Side-chain swaps in a minibinder against protein unc-45 homolog A

The target, protein unc-45 homolog A isoform X1 from jawed vertebrates (possibly a single domain of it): MTVSGPSTPKPRPVAPGASAAEQLRKEGNELFKCGDYEGALTAYTQALGLGATPQDQAILHRNRAACHLKLEDYDKAETEASKAIEKDGGDVKALYRRSQALEKLGRLDQAVLDLQRCVSLEPKNKVFQEALRNIGGQIQEKVHE

The starting design, a 63-residue minibinder: MSKSKREEIIELLELMEYNLEIFIIIIEKNKKKYTKKEIEELKQTMFELMMYFIEEILKIINQ

This is the structural model for those sequences.
Amino acid sequence: MTVSGPSTPKPRPVAPGASAAEQLRKEGNELFKCGDYEGALTAYTQALGLGATPQDQAILHRNRAACHLKLEDYDKAETEASKAIEKDGGDVKALYRRSQALEKLGRLDQAVLDLQRCVSLEPKNKVFQEALRNIGGQIQEKVHE
Amino acid sequence: MSKSKREEIIELLELMEYNLEIFIIIIEKNKKKYTKKEIEELKQTMFELMMYFIEEILKIINQ
């Protein structure tokens, strides 16, 4: 029956205008999966400009850090990961990404401290433990030279 | 205690040593760069990590 009556509009399961920032973040995620890191970075940057919540800002900064890592912009990756960590000090993805950037920048002391925080937060994560052992071994080798 | 359990405990003890030695080296190298608050936060992270390893060792002993 196609009656245009006085019935209320049907409720939607998800608002179609879910923030434009969220739609841009999802677009950035898809671009990142496709290997278009510059496109993903642009999408995340636009999402930040649309007034994302503080929690969403932390996620966007963390995602921008991942883009910068792939683009080998390690100074920018460190900066963006630090912004995410300032908003959420327990963000293990941001901590790990900062440690990767710091390693490439030759700032091994700070990289190890970030990795020790990662392991303390997720002790069973073998990726964090292996990364910590590798960088920590480099520091120990320098001391014993 | 089995040989496998002993090897797991030794590995955990070696991880504790690595983390503590590296932490001490870093703190001593950089003690003028960090505030007292920052050093205490770093010490708390190390304490939590050591407690995790100790708990894992105790689990193996109590199997």

The binder's two helices lay across the last helices of the target sequence. The site ran from Asp109 through a nonpolar patch at Val112 and Leu113, past Gln116, Arg117 and Ser120, around a loop holding Pro123 and Lys124, and along the final helix to Val143. Below, residues numbered above 100 are the target's and the rest are the binder's. All structures and binding effects here were computed, not measured.

The first variant changed Leu49 to Asp in the binder's second helix, and the result was a predicted improvement in binding. Leucine had packed against Val119 and Ser120. Aspartate formed a salt bridge with Arg117 and a hydrogen bond to Ser120, so it probably suited these polar neighbors better. Farther off, Glu8 paired with Lys124. This became the best design so far.

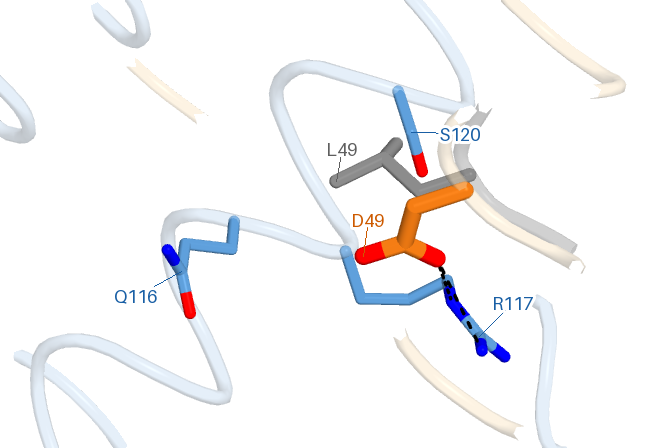
Leu49 to Asp near the target's Gln116, Arg117 and Ser120, with the old binder laid onto the new pose, the old side chain gray, the new one orange and target residues blue. Only one of the repeated predictions is pictured each time, with dashes for its possible hydrogen bonds; the text follows the consensus of the predictions, so the two can differ.

With Lys29 to Arg in the first helix and Asp49 to Ala together, modelled binding moved downward from the best design so far. Arginine kept lysine's salt bridge to Asp109, but alanine gave up the bridge to Arg117 and the hydrogen bond to Ser120. That loss was the likelier cause, though neither swap was tested alone.

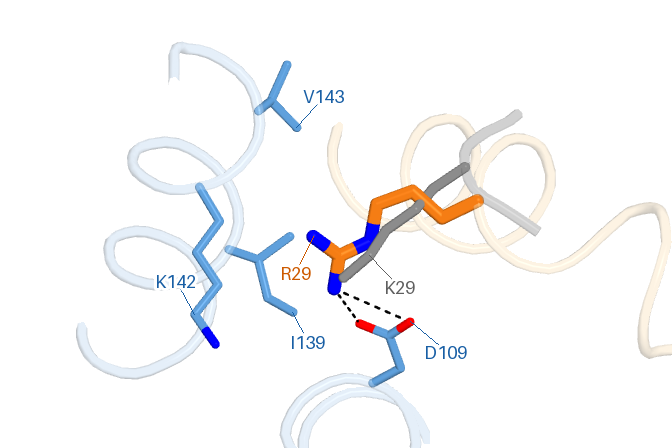
Lys29 to Arg, with the target's Asp109, Ile139, Lys142 and Val143.

The Leu15 to Phe variant was expected to bind far less avidly. In the first helix, leucine had rested on Val119, Pro123 and Gln129. The ring left Pro123 and reached Leu132 and Arg133, while Ile22 and Phe23 lost their packing on Val112 and Leu113. The extra bulk may have unseated the helix.

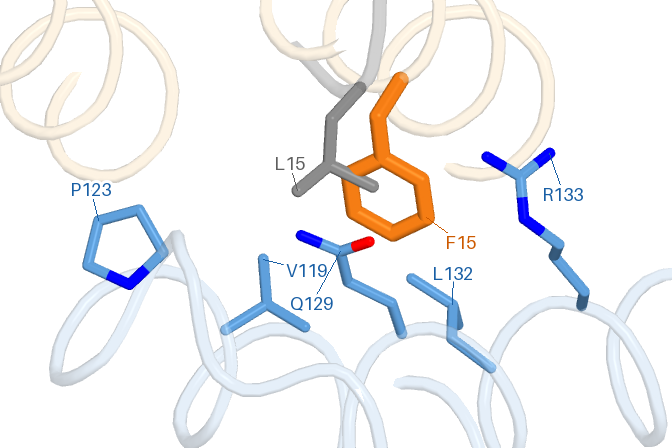
Leu15 to Phe, with the target's Val119, Pro123, Gln129, Leu132 and Arg133.

Swapping Glu48 to Gln in the second helix brought no real shift in predicted binding. The salt bridge to Arg117 dwindled to a faint contact, perhaps at little cost because Asp49 still paired with that arginine. The swap was not kept.

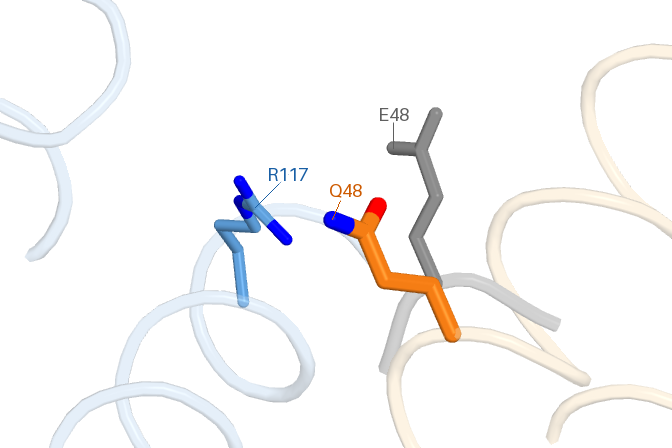
Glu48 to Gln, with the target's Arg117.

After Ile25 to Leu and Ile60 to Leu, one in each helix, computed binding moved neither up nor down. Leu25 sat more fully against Gln140 and Val143, while position 60 lost its slight contact with Lys124. Both seemed peripheral, and the isoleucines stayed.

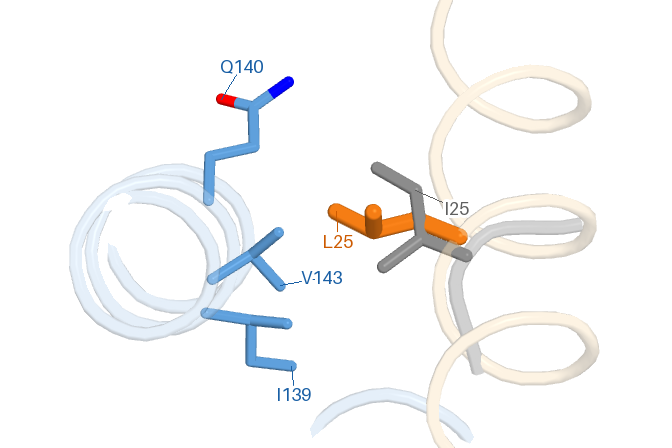
Ile25 to Leu, with the target's Ile139, Gln140 and Val143.

The Ile22 to Asp variant was predicted to bind far more weakly. Isoleucine had nestled among Val112, Gly136 and Gln140 from the middle of the first helix. With aspartate, the binder could not be placed reliably. Burying a charge with no positive partner is costly and was a plausible reason.

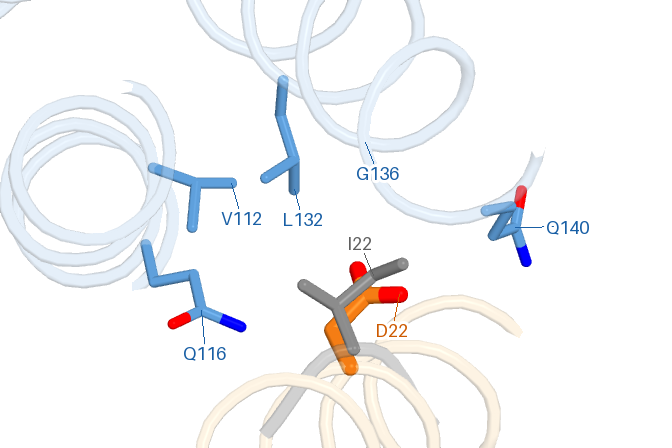
Ile22 to Asp laid onto the earlier design's pose, with the target's Val112, Gln116, Leu132, Gly136 and Gln140.

Introducing Tyr18 to Ile, a helical turn away, gave a steep decline in predicted binding. The tyrosine had lain against Leu132 and Arg133, and without it no dependable pose emerged. A short, branched side chain probably could not cover the same surface as the flat ring.

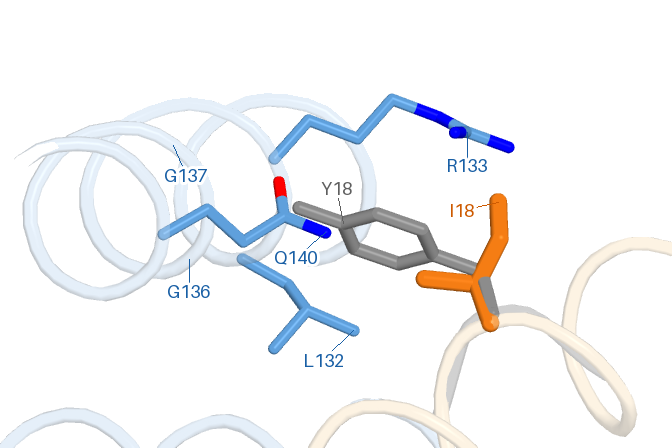
Tyr18 to Ile laid onto the earlier design's pose, with the target's Leu132, Arg133, Gly136, Gly137 and Gln140.

In the model, Tyr52 to Phe left binding about level. This second-helix ring still packed on Ser120 and Leu121 and now met Arg117 too, suggesting that the hydroxyl had added little. Tyrosine was retained.

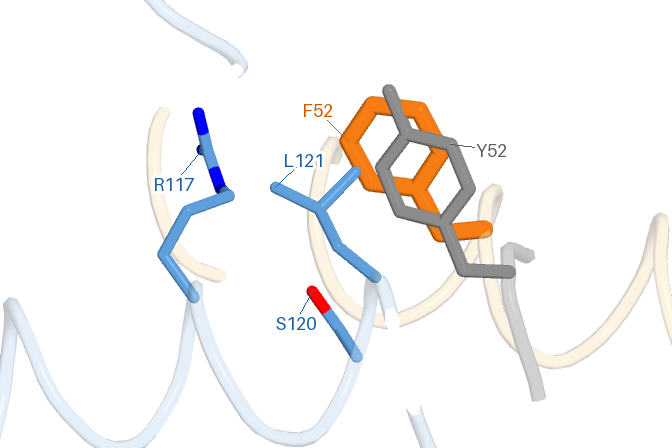
Tyr52 to Phe, with the target's Arg117, Ser120 and Leu121.

The Glu21 to Leu variant was expected to bind about as well as the best design so far. Glutamate had hydrogen-bonded to Gln140 from the first helix, whereas leucine only grazed it. Tyr18 picked up a hydrogen bond to Gln140, which may have compensated. The swap was set aside.

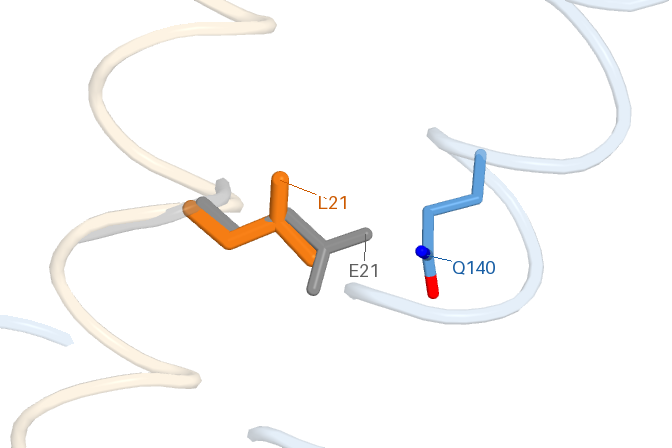
Glu21 to Leu, with the target's Gln140.

Changing Glu8 to Asp, early in the first helix, produced a predicted gain in binding. The shorter acid kept the salt bridge to Lys124 but no longer packed against it, and the hydrogen bonds from the side chains of Asn19 to Gln116 and Asp49 to Ser120 dropped out. These contacts did not explain the gain. The variant became the best design so far, carrying Asp8 and Asp49.

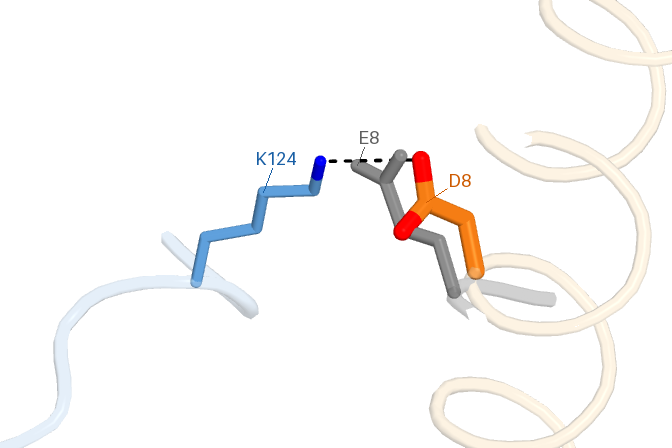
Glu8 to Asp, with the target's Lys124.

After Lys29 to Glu, modelled binding fell sharply. Lysine had formed a salt bridge with Asp109, while glutamate lay against Val143 instead. Reversing the charge probably replaced attraction to Asp109 with repulsion.

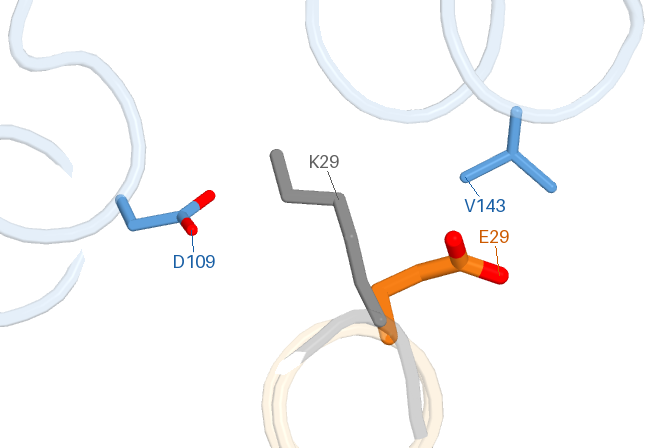
Lys29 to Glu, with the target's Asp109 and Val143.

The Glu21 to Val variant was predicted to bind much less avidly. Valine lost the hydrogen bond to Gln140, but so had leucine without penalty, so that loss was a poor explanation. Valine branches close to the backbone and fits helices less well, which may have mattered more.

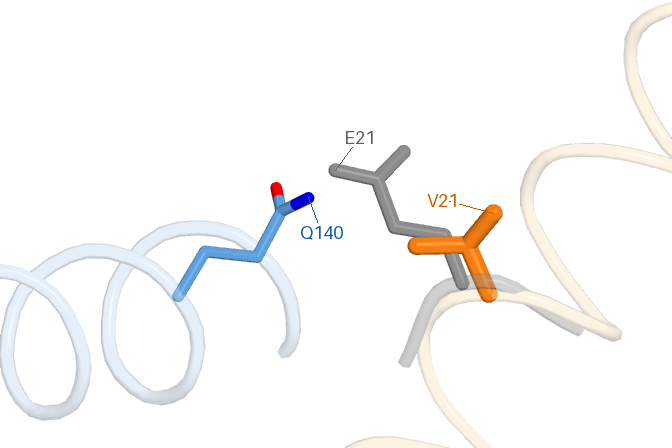
Glu21 to Val, with the target's Gln140.

Swapping Tyr18 to Gln brought a large drop in predicted binding. Like isoleucine, glutamine yielded no trustworthy pose. Since neither a nonpolar nor a polar replacement stood in for tyrosine, the ring's broad contact with Leu132 and Arg133 was probably what counted.

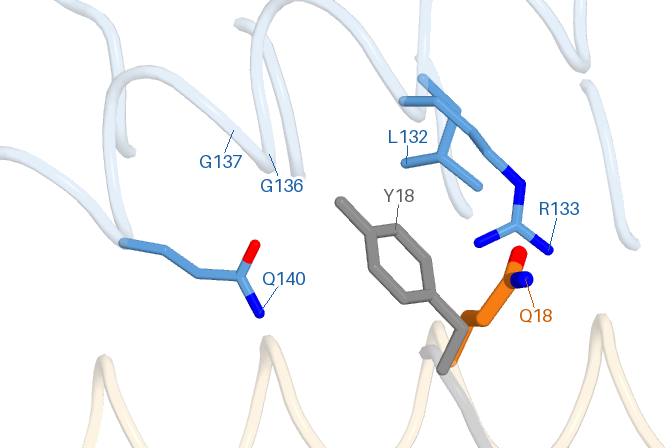
Tyr18 to Gln laid onto the earlier design's pose, with the target's Leu132, Arg133, Gly136, Gly137 and Gln140.

With Thr45 to Asp in the second helix, computed binding held steady. Threonine had only brushed Arg117. The variant made a backbone hydrogen bond to it and restored the bond between Asp49 and Ser120, but the added acid formed no salt bridge. It was not carried forward.

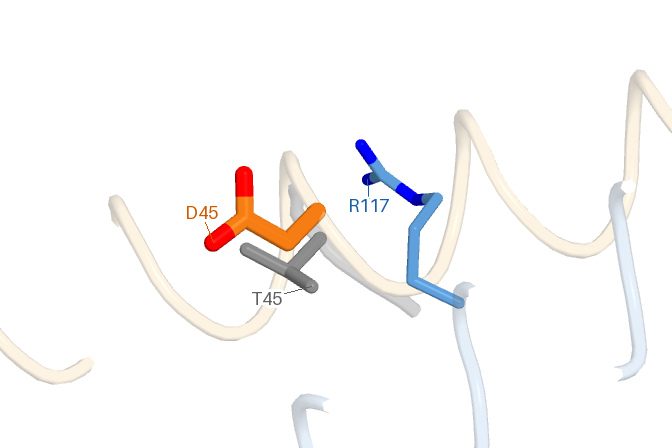
Thr45 to Asp, with the target's Arg117.

The variant combining Thr45 to Gly and Tyr52 to Asn was expected to bind more avidly than the best design so far. Gly45 made a backbone hydrogen bond with Arg117. Asn52 traded the ring's packing on Arg117 and Leu121 for a hydrogen bond to Ser120, and Asp49 regained its own bond to that serine. Smaller side chains may have let the helix settle closer, but neither swap could be credited alone. Both were kept in the new best design so far.

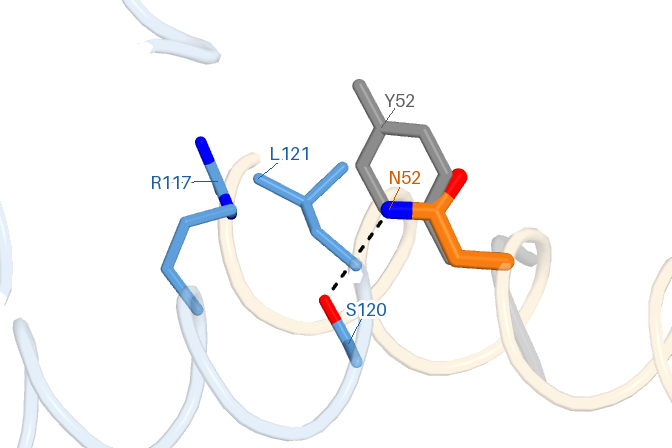
Tyr52 to Asn, with the target's Arg117, Ser120 and Leu121.

Introducing Glu21 to Lys made no appreciable difference to predicted binding. Lysine gave up the hydrogen bond and scarcely reached Gln140. Its tolerance fitted the idea that this position needed a helix-friendly residue more than a particular charge. Glutamate stayed.

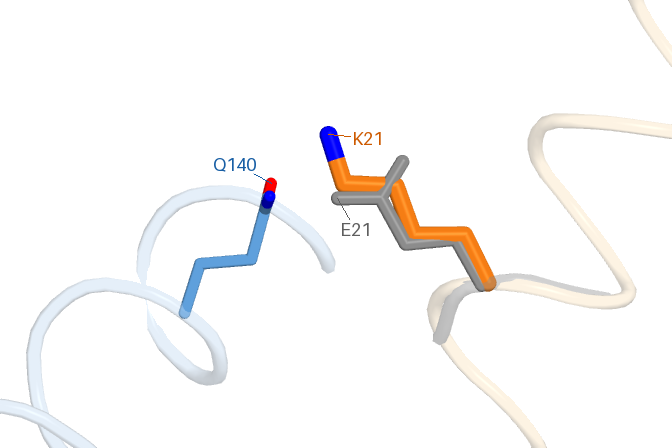
Glu21 to Lys, with the target's Gln140.

After Tyr34 to Trp in the connecting loop and Gln63 to Glu at the chain's end, modelled binding neither rose nor fell. Neither original residue had held a stable contact. Tryptophan only skimmed Gln110 and Leu113, and Glu63 found no lasting partner. Neither swap was kept.

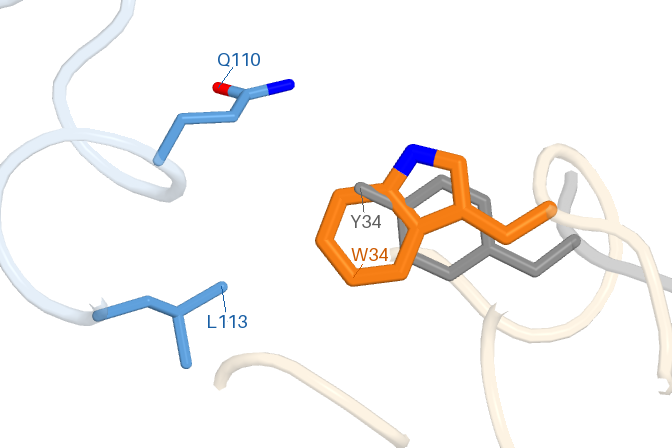
Tyr34 to Trp, with the target's Gln110 and Leu113.

The Asp49 to Tyr variant was predicted to bind less avidly. The ring packed on Gln116, Arg117 and Ser120 but gave up aspartate's salt bridge and hydrogen bond, and Ile22 and Phe23 slipped off Val112 and Leu113. As with leucine, packing apparently could not match a well-placed acid here.

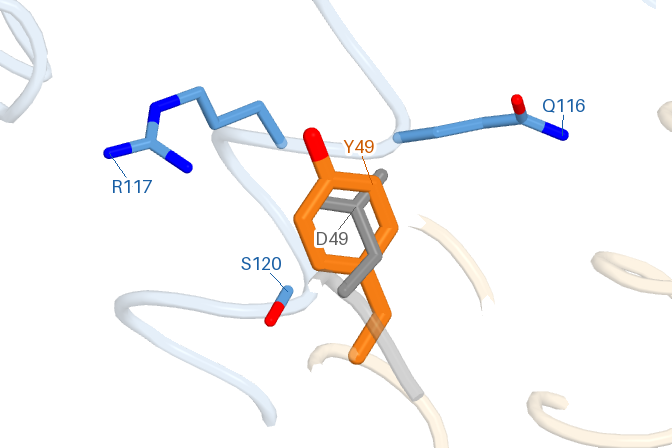
Asp49 to Tyr, with the target's Gln116, Arg117 and Ser120.

The best design overall carried Glu8 to Asp, Thr45 to Gly, Leu49 to Asp and Tyr52 to Asn. It had a confidently modelled interface and was predicted to bind far better than the start.

Its sequence: MSKSKREDIIELLELMEYNLEIFIIIIEKNKKKYTKKEIEELKQGMFEDMMNFIEEILKIINQ

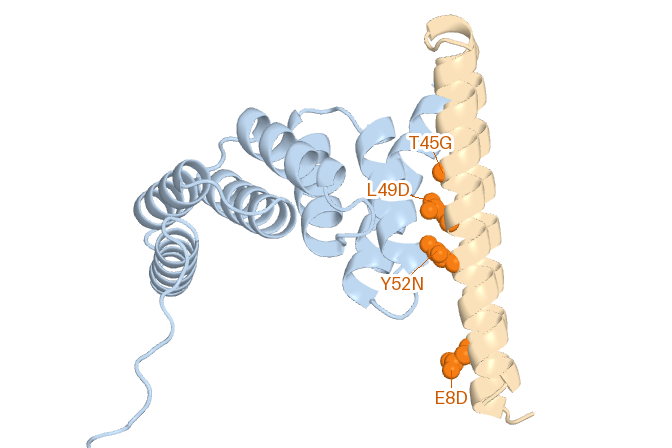
The whole final complex, with the target pale blue, the binder pale orange and side chains that differ from the start as orange spheres.

The predictions favored a first helix with closely fitted packing: leucine at 15 against Val119 and Gln129, the Tyr18 ring on Leu132 and Arg133, and nonpolar Ile22 among Val112, Gly136 and Gln140. Phe23 and Ile26 covered Leu113, though they were never varied. Complementary charges flanked this core, with Asp8 facing Lys124 and Lys29 facing Asp109. On the second helix, they favored small, polar contacts to Arg117 and Ser120, made by aspartate at 49 and by Gly45 and Asn52 as a pair. Positions 25, 34, 48, 60 and 63 tolerated the swaps tried. The changes to avoid, on these predictions, were a bulky ring at 15, loss of the ring at 18, an acid at 22 or 29, valine at 21, and an uncharged replacement for Asp49.